Interviewer: The target is the EfeO-type cupredoxin-like domain-containing protein from Nocardioides: MALICLVGAALSACGTDDGSDGGSDGDQGSEEPVVVQITFEDGEVEPNGDRIEVGAGQPIDFEITADEPGAIHIHSDPEEEITYEAGTRTFEIEIARPGVVEVESHNLDQVIVQLEVK

The starting nanobody, numbered sequentially, is: QVQLVESGGGLVQAGGSLRLSCAASGSNFEKFNLGWYRQAPGKERELVAAISSSGTLRYYADSVKGRFTISRDNAKNTVYLQMNSLKPEDTAVYYCAALDPDSLELYWGQGTQVTVSS

Modelled complex:
């Protein structure tokens, strides 16, 4: 029974929260990574334009599964580029500046996701 | 031109920790993408972890994700690999590598032995 840890359905203050308070004031620390699964297969990519919300500084894991080598351009500040090989690989990024960051396939000239950094 | 010198390797019991350091000499350390490779006896050299020049994009091999952390300190011209929860299968020679993104030239250190006993 997890009711003591989760007083209230919100679960907003998990971590080392000693209370049952739904809100966490001054909670500025590491968060669970947001996992973005990207699949390249037969010249197509999924997702294709999805919008995903992330926290500023929150770790983001790009799990990239590809049938051939390629590149992804991340329009963050500074900009980053992932070069990947066939198979599945995971890349980790943190984006500090709020805003919308486009993540594009270089090979397909397509937006894969838009990261809404808050 | 850059020269890379690894340190911090040694013998450690399973479950233990080591921190590898790689000191770079030469100019323009800040522009390099940096990584750690390892080679176990009878195996091919494999990429373990990498960090972009800005420090915001990271890669980890699946076998080490969650246990190893790559970081860089440009003021000290140094890249680090923190290795926690070490396992016998982590036994290898670990090599620091630097990639010049303009020339695509890859520079290697001489390697440091890590041995994890059970």
């Amino acid at each position: 029974m997890a009711l003591i840890c989760l007083v209230g359905a919100a679960l907003s203050a998990c971590g080392t929260d000693d209370g049952s308070d739904g809100g966490s004031d001054g909670d500025q620390g590491s968060e669970e990574p947001v996992v973005v699964q990207i699949t390249f297969e037969d010249g197509e990519v999924e997702p294709n334009g999805d919008r995903i919300e992330v926290g500023a500084g929150q770790p983001i894991d790009f799990e990239i599964t590809a049938d051939e080598p390629g590149a992804i351009h991340i329009h963050s500040d500074p900009e980053e580029e992932i070069t990947y090989e066939a198979g599945t690989r995971t890349f980790e990024i943190e984006i500090a500046r709020p805003g919308v960051v486009e993540v594009e396939s270089h090979n397909l000239d397509q937006v894969i996701v838009q990261l809404e950094v808050k | 031109q850059v020269q890379l010198v690894e340190s911090g390797g040694g013998l450690v019991q399973a479950g233990g920790s080591l921190r590898l350091s790689c000191a770079a000499s030469g100019s323009n350390f800040e522009k390099f993408n940096l990584g750690w490779y390892r080679q176990a006896p009878g195996k091919e050299r494999e990429l373990v972890a990498a960090i972009s020049s800005s420090g915001t994009l990271r890669y980890y091999a699946d076998s080490v994700k969650g246990r190893f952390t790559i970081s860089r300190d440009n003021a000290k011209n140094t890249v680090y690999l923190q290795m926690n929860s070490l396992k016998p299968e982590d036994t290898a020679v670990y090599y620091c590598a630097a990639l010049d993104p303009d020339s695509l030239e890859l520079y290697w250190g001489q390697g440091t032995q890590v041995t994890v006993s059970s």

Designer: All structures and changes in binding here are predictions, not measurements.

Interviewer: What about R58K with L106K? The binder's R58 pairs backbone to backbone with target E92, while L106 has no steady contact.

Designer: The pair is computed to be strongly unfavorable, with no reliable pose. Lysine can make the same backbone bond, so the contacts don't explain it.

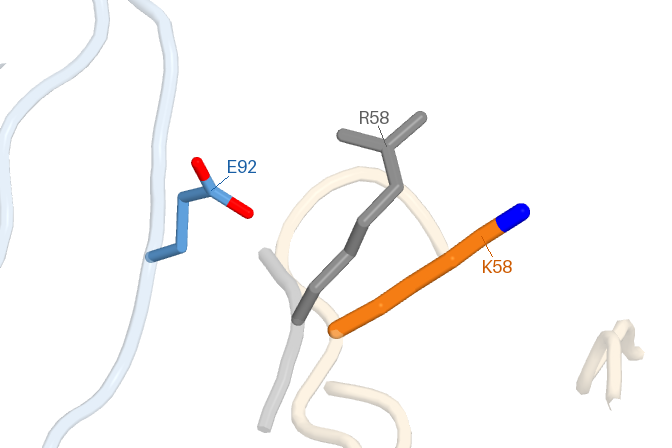
R58K near target E92, with old side chains gray, new ones orange and target residues blue. Here and below, any dashes link polar atoms that lie close in one sampled model; the text counts only contacts that most of the models share.

Interviewer: And S54D with L57D? In CDR2, S54 hydrogen-bonds to target E80, and L57 rests against E80, I82 and I93.

Designer: That is computed to be very unfavorable, and no convincing complex forms. The added carboxylates probably repel E80 and suit the isoleucines poorly.

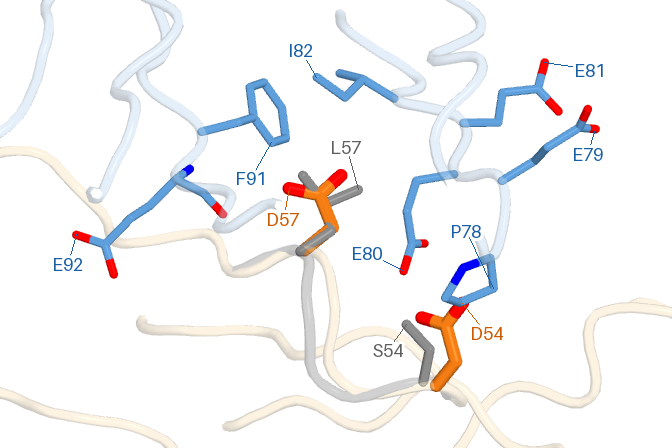
S54D and L57D overlaid on the template's pose, near target E80, I82 and F91.

Interviewer: S52H and T56V? Both original residues hydrogen-bond to target E80, and T56 also pairs with E94's backbone.

Designer: This mutant is computed to be highly unfavorable, its placement uncertain. Losing the hydroxyls around E80 may matter, as may histidine's bulk.

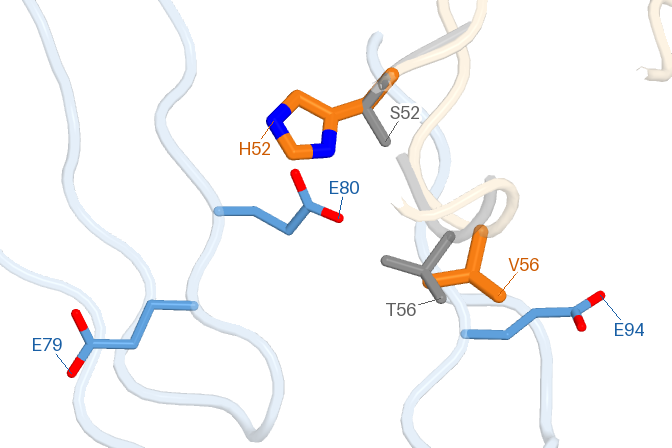
S52H and T56V overlaid on the template's pose, near target E80 and E94.

Interviewer: What if S54D, at the E80 contact, comes with L57I, beside the target's isoleucines?

Designer: It is computed to be sharply unfavorable, without a dependable pose. Position 57 stays hydrophobic, so aspartate facing E80 is suspect, though isoleucine's branching could also hurt.

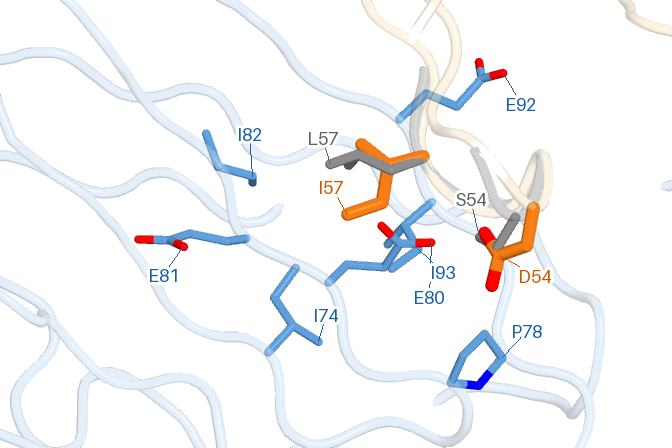
S54D and L57I overlaid on the template's pose, near target E80, I82 and I93.

Interviewer: And S54N with L57E, at those same contacts?

Designer: Together they are computed to be heavily unfavorable, and the binder finds no clear position. Asparagine is neutral, but glutamate plausibly clashes with this hydrophobic, acid-edged patch.

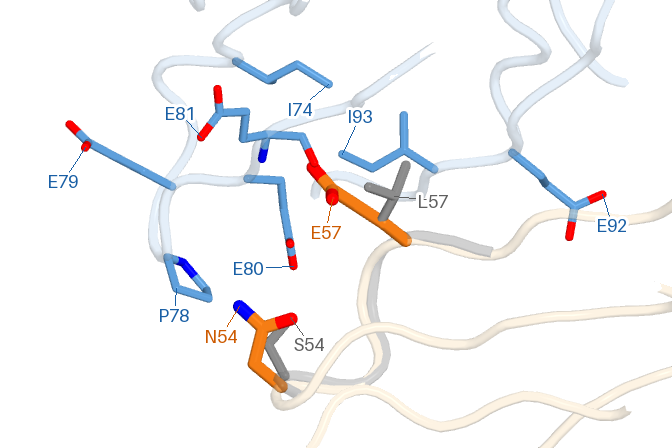
S54N and L57E overlaid on the template's pose, near target E80, E92 and I93.

Interviewer: How about S54V and T56R, replacing hydroxyls that bond to target E80?

Designer: The change is computed to be very unfavorable, with no trustworthy pose. Arginine should complement glutamate, so valine may fit badly, but the swaps can't be separated.

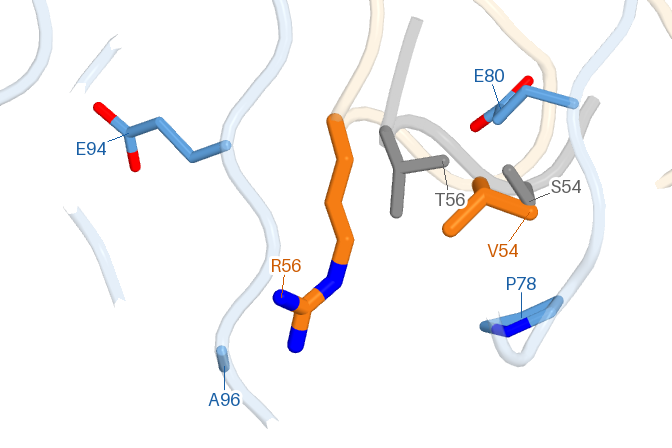
S54V and T56R near target P78, E80 and E94.

Interviewer: S52D with Y59F? S52 bonds to target E80, and Y59 lies against R89 and F91.

Designer: This one is computed to be unfavorable. The pose shifts, D52 sits near the like-charged E80, and F59 only grazes R89 and T90. Binder R58 gains salt bridges to E92 and E94, but these apparently don't compensate.

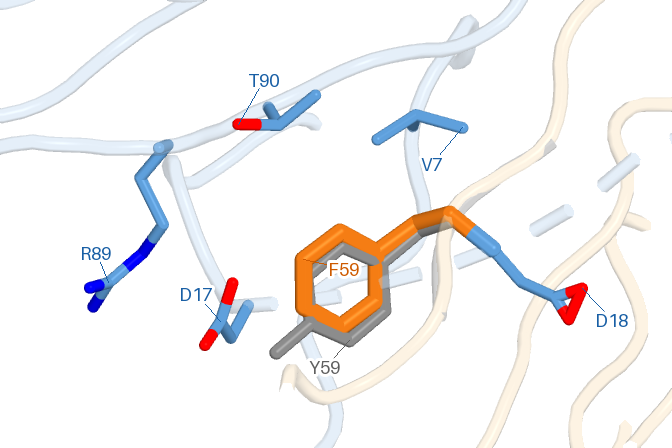
Y59F near target R89 and T90, with the old binder overlaid on the new pose.

Interviewer: T56L with R58K? Their backbones pair with target E94 and E92, and T56 also bonds to E80.

Designer: The effect is computed to be about neutral, so the template stays. Despite a shifted pose and the lost E80 bond, the backbone pairing survives, probably because it depends little on side chains.

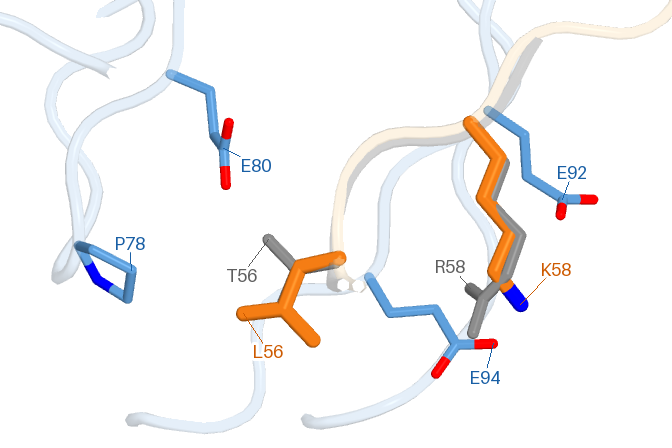
T56L and R58K near target E80, E92 and E94, with the old binder overlaid on the new pose.

Interviewer: What about N33S in CDR1 and S53T in CDR2? Neither residue touches the target steadily.

Designer: The pair is computed to be favorable and becomes the template. In a different pose, S33 meets target I82 and hydrogen-bonds to T83, while T53 lies against E81 and bonds to its backbone. These small polar residues seem to let the loops settle along that strand, though they share the credit.

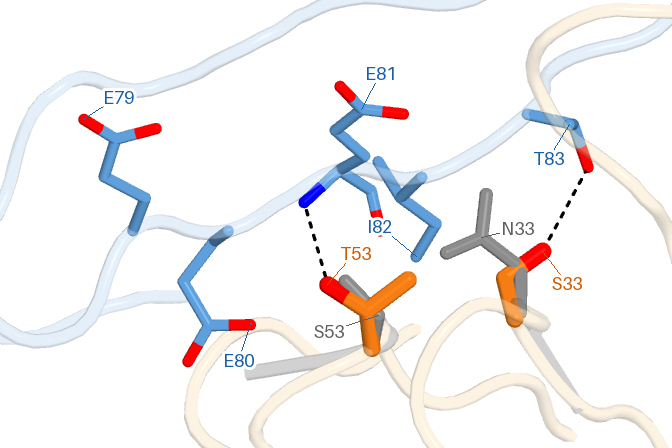
N33S and S53T near target E81, I82 and T83, with the old binder overlaid on the new pose.

Interviewer: From there, S54A and T56R? S54 now touches target P78 and bonds to E79's backbone, and both residues bond to E80.

Designer: This mutant is computed to be favorable, and both swaps are carried forward. A54 keeps the P78 contact and its backbone bond to E80. R56 forms a salt bridge with E80 and reaches P78 and I93, likely suiting both the charge and the nonpolar surface. Its earlier showing came with another partner and pose.

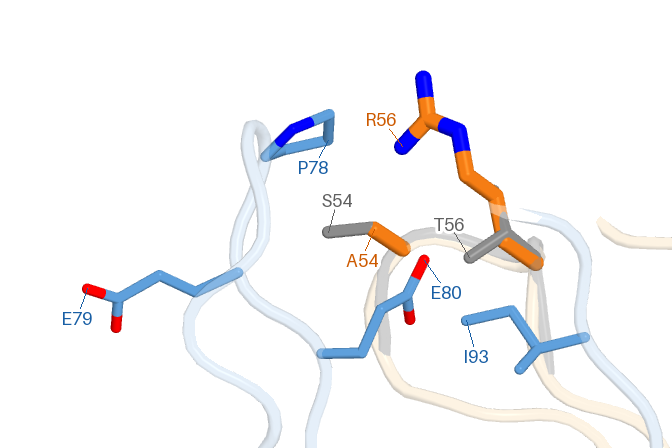
S54A and T56R near target P78, E80 and I93.

Interviewer: And R58K alone, where the backbone pairs with target E92?

Designer: It is computed to be essentially neutral and isn't kept. The backbone bond persists. That hints that L106K drove the first mutant's result, although the template has changed since.

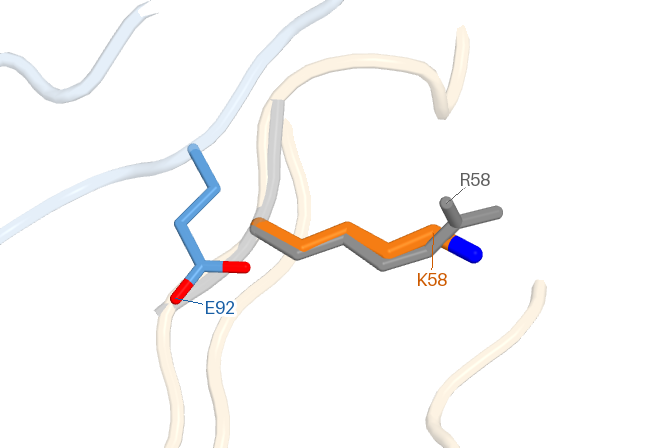
R58K beside target E92.

Interviewer: L57F with D102Y? L57 now nestles among target F62, I74, I82, F91, E92 and I93. In CDR3, D102 bonds to H106 but sits near the negative E81.

Designer: The combination is computed to be strongly unfavorable. F57 keeps most of leucine's neighbors and Y102 bonds to E81, but binder S33, S52 and A54 lose packing against I82, E80 and P78, respectively. The larger rings may wedge the loops away.

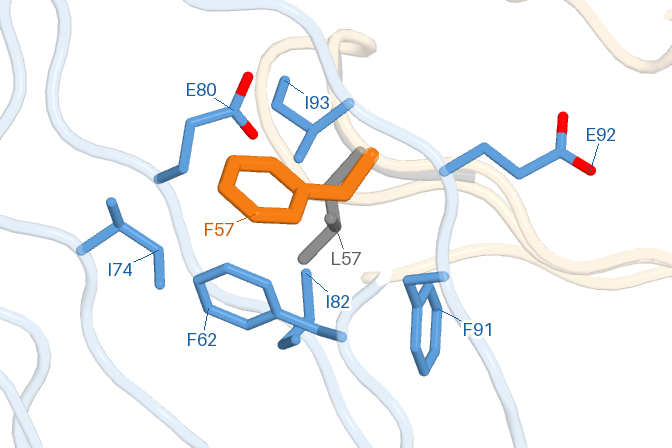
L57F among target F62, I74, I82, F91 and I93.

Interviewer: T53G and L57K? T53 holds target E81, and L57 occupies that hydrophobic patch.

Designer: They are computed to be severely unfavorable, leaving no credible pose. Burying lysine's charge is probably costly, and glycine may loosen the backbone that bonds to E81.

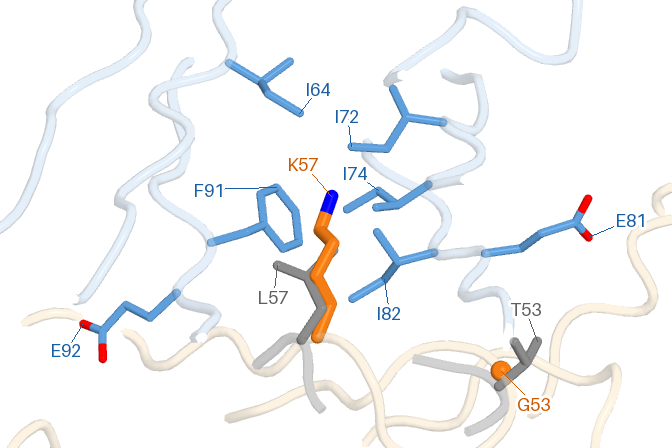
T53G and L57K overlaid on the template's pose, near target I74, E81, I82 and F91.

Interviewer: What does S52G do? The serine bonds to target E80 and also touches I82.

Designer: On its own it is computed to be favorable, giving a new template. G52 hardly contacts the target, but binder T53 gains a backbone bond to E80, and L57 now leans on E80. Removing the side chain seems to let its neighbors approach.

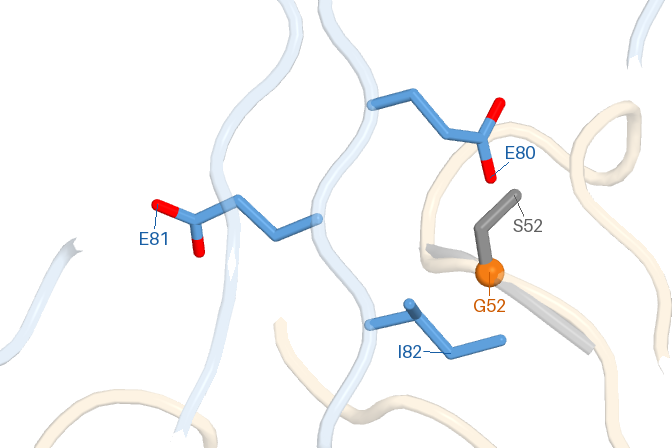
S52G near target E80, E81 and I82.

Interviewer: P101H with D102V? P101 rests on target E81 and T83, and D102 bonds to H106.

Designer: That pair is computed to be unfavorable. H101 bonds to E81 but leaves T83, and V102 merely brushes H106. Aspartate's hydrogen bond or proline's rigidity may be worth more than relieving the repulsion with E81.

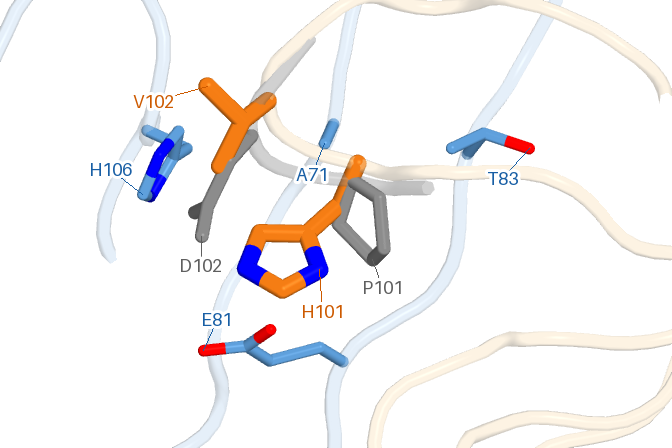
P101H and D102V near target E81, T83 and H106.

Interviewer: A54R and L104Y? A54 touches target P78 and bonds to E80 through its backbone, while L104 covers P69, G70 and T83.

Designer: The result is computed to be unfavorable. Both replacements keep those contacts, but binder T53 loses its bond to E80, R56 its bond to D77's backbone, and L57 its packing on E92. Extra bulk may unseat CDR2.

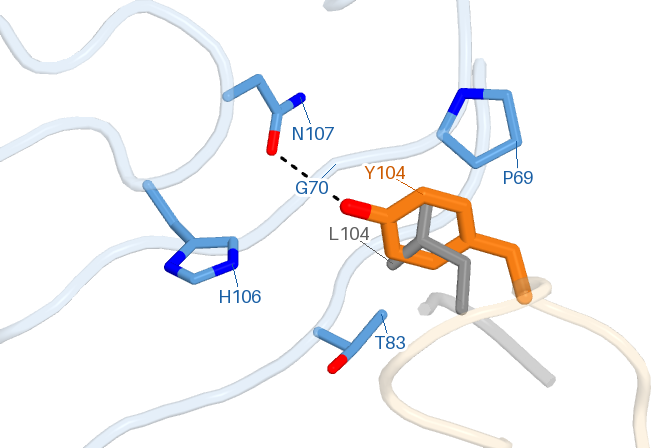
L104Y near target P69, G70 and T83.

Interviewer: And G52R with P101L? G52 skims target E80, E81 and I82, and P101 lies on E81 and T83.

Designer: This is computed to be extremely unfavorable, with no well-defined complex. Despite the nearby acids, arginine probably lacks room, and losing proline may contribute.

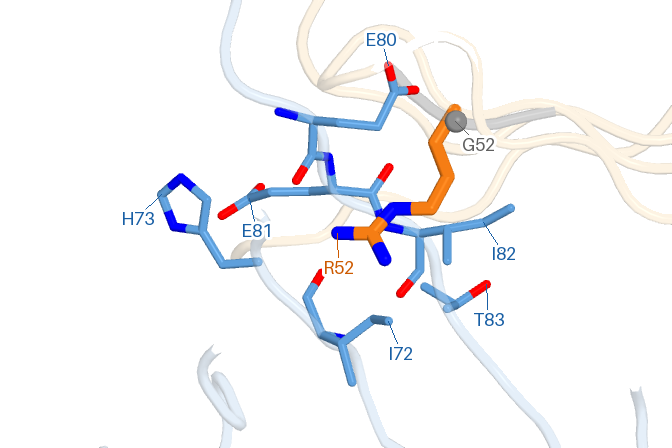
G52R overlaid on the template's pose, near target E80, E81 and I82.

Interviewer: Which design comes out best?

Designer: The one carrying N33S, S52G, S53T, S54A and T56R. It is computed to be far more favorable than the start, with a confidently modelled interface: QVQLVESGGGLVQAGGSLRLSCAASGSNFEKFSLGWYRQAPGKERELVAAIGTAGRLRYYADSVKGRFTISRDNAKNTVYLQMNSLKPEDTAVYYCAALDPDSLELYWGQGTQVTVSS

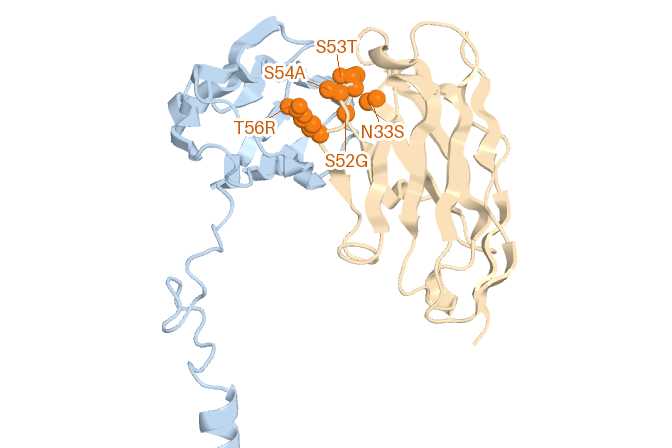
The final complex, with the target pale blue, the binder pale orange and changed side chains as orange spheres.

Interviewer: So what does this target want from a binder?

Designer: The predictions favor a close fit along target E80 to T83, with backbone bonds from CDR2. On the binder, that means glycine at 52, small residues at 33, 53 and 54, and arginine at 56 reaching toward D77 and P78. Leucine at 57 suits the patch around I74, I82, F91 and I93, though it is never swapped alone. Position 58 pairs with E92 through its backbone and accepts arginine or lysine. Y59 against R89 and F91, and P101, D102 and L104 in CDR3, look worth keeping.

The predictions argue against acids facing E80, charge at 57, and bulk at 52 or 54, although that evidence comes from paired swaps. Even on this acidic surface, a positive charge seems to help only where it has room.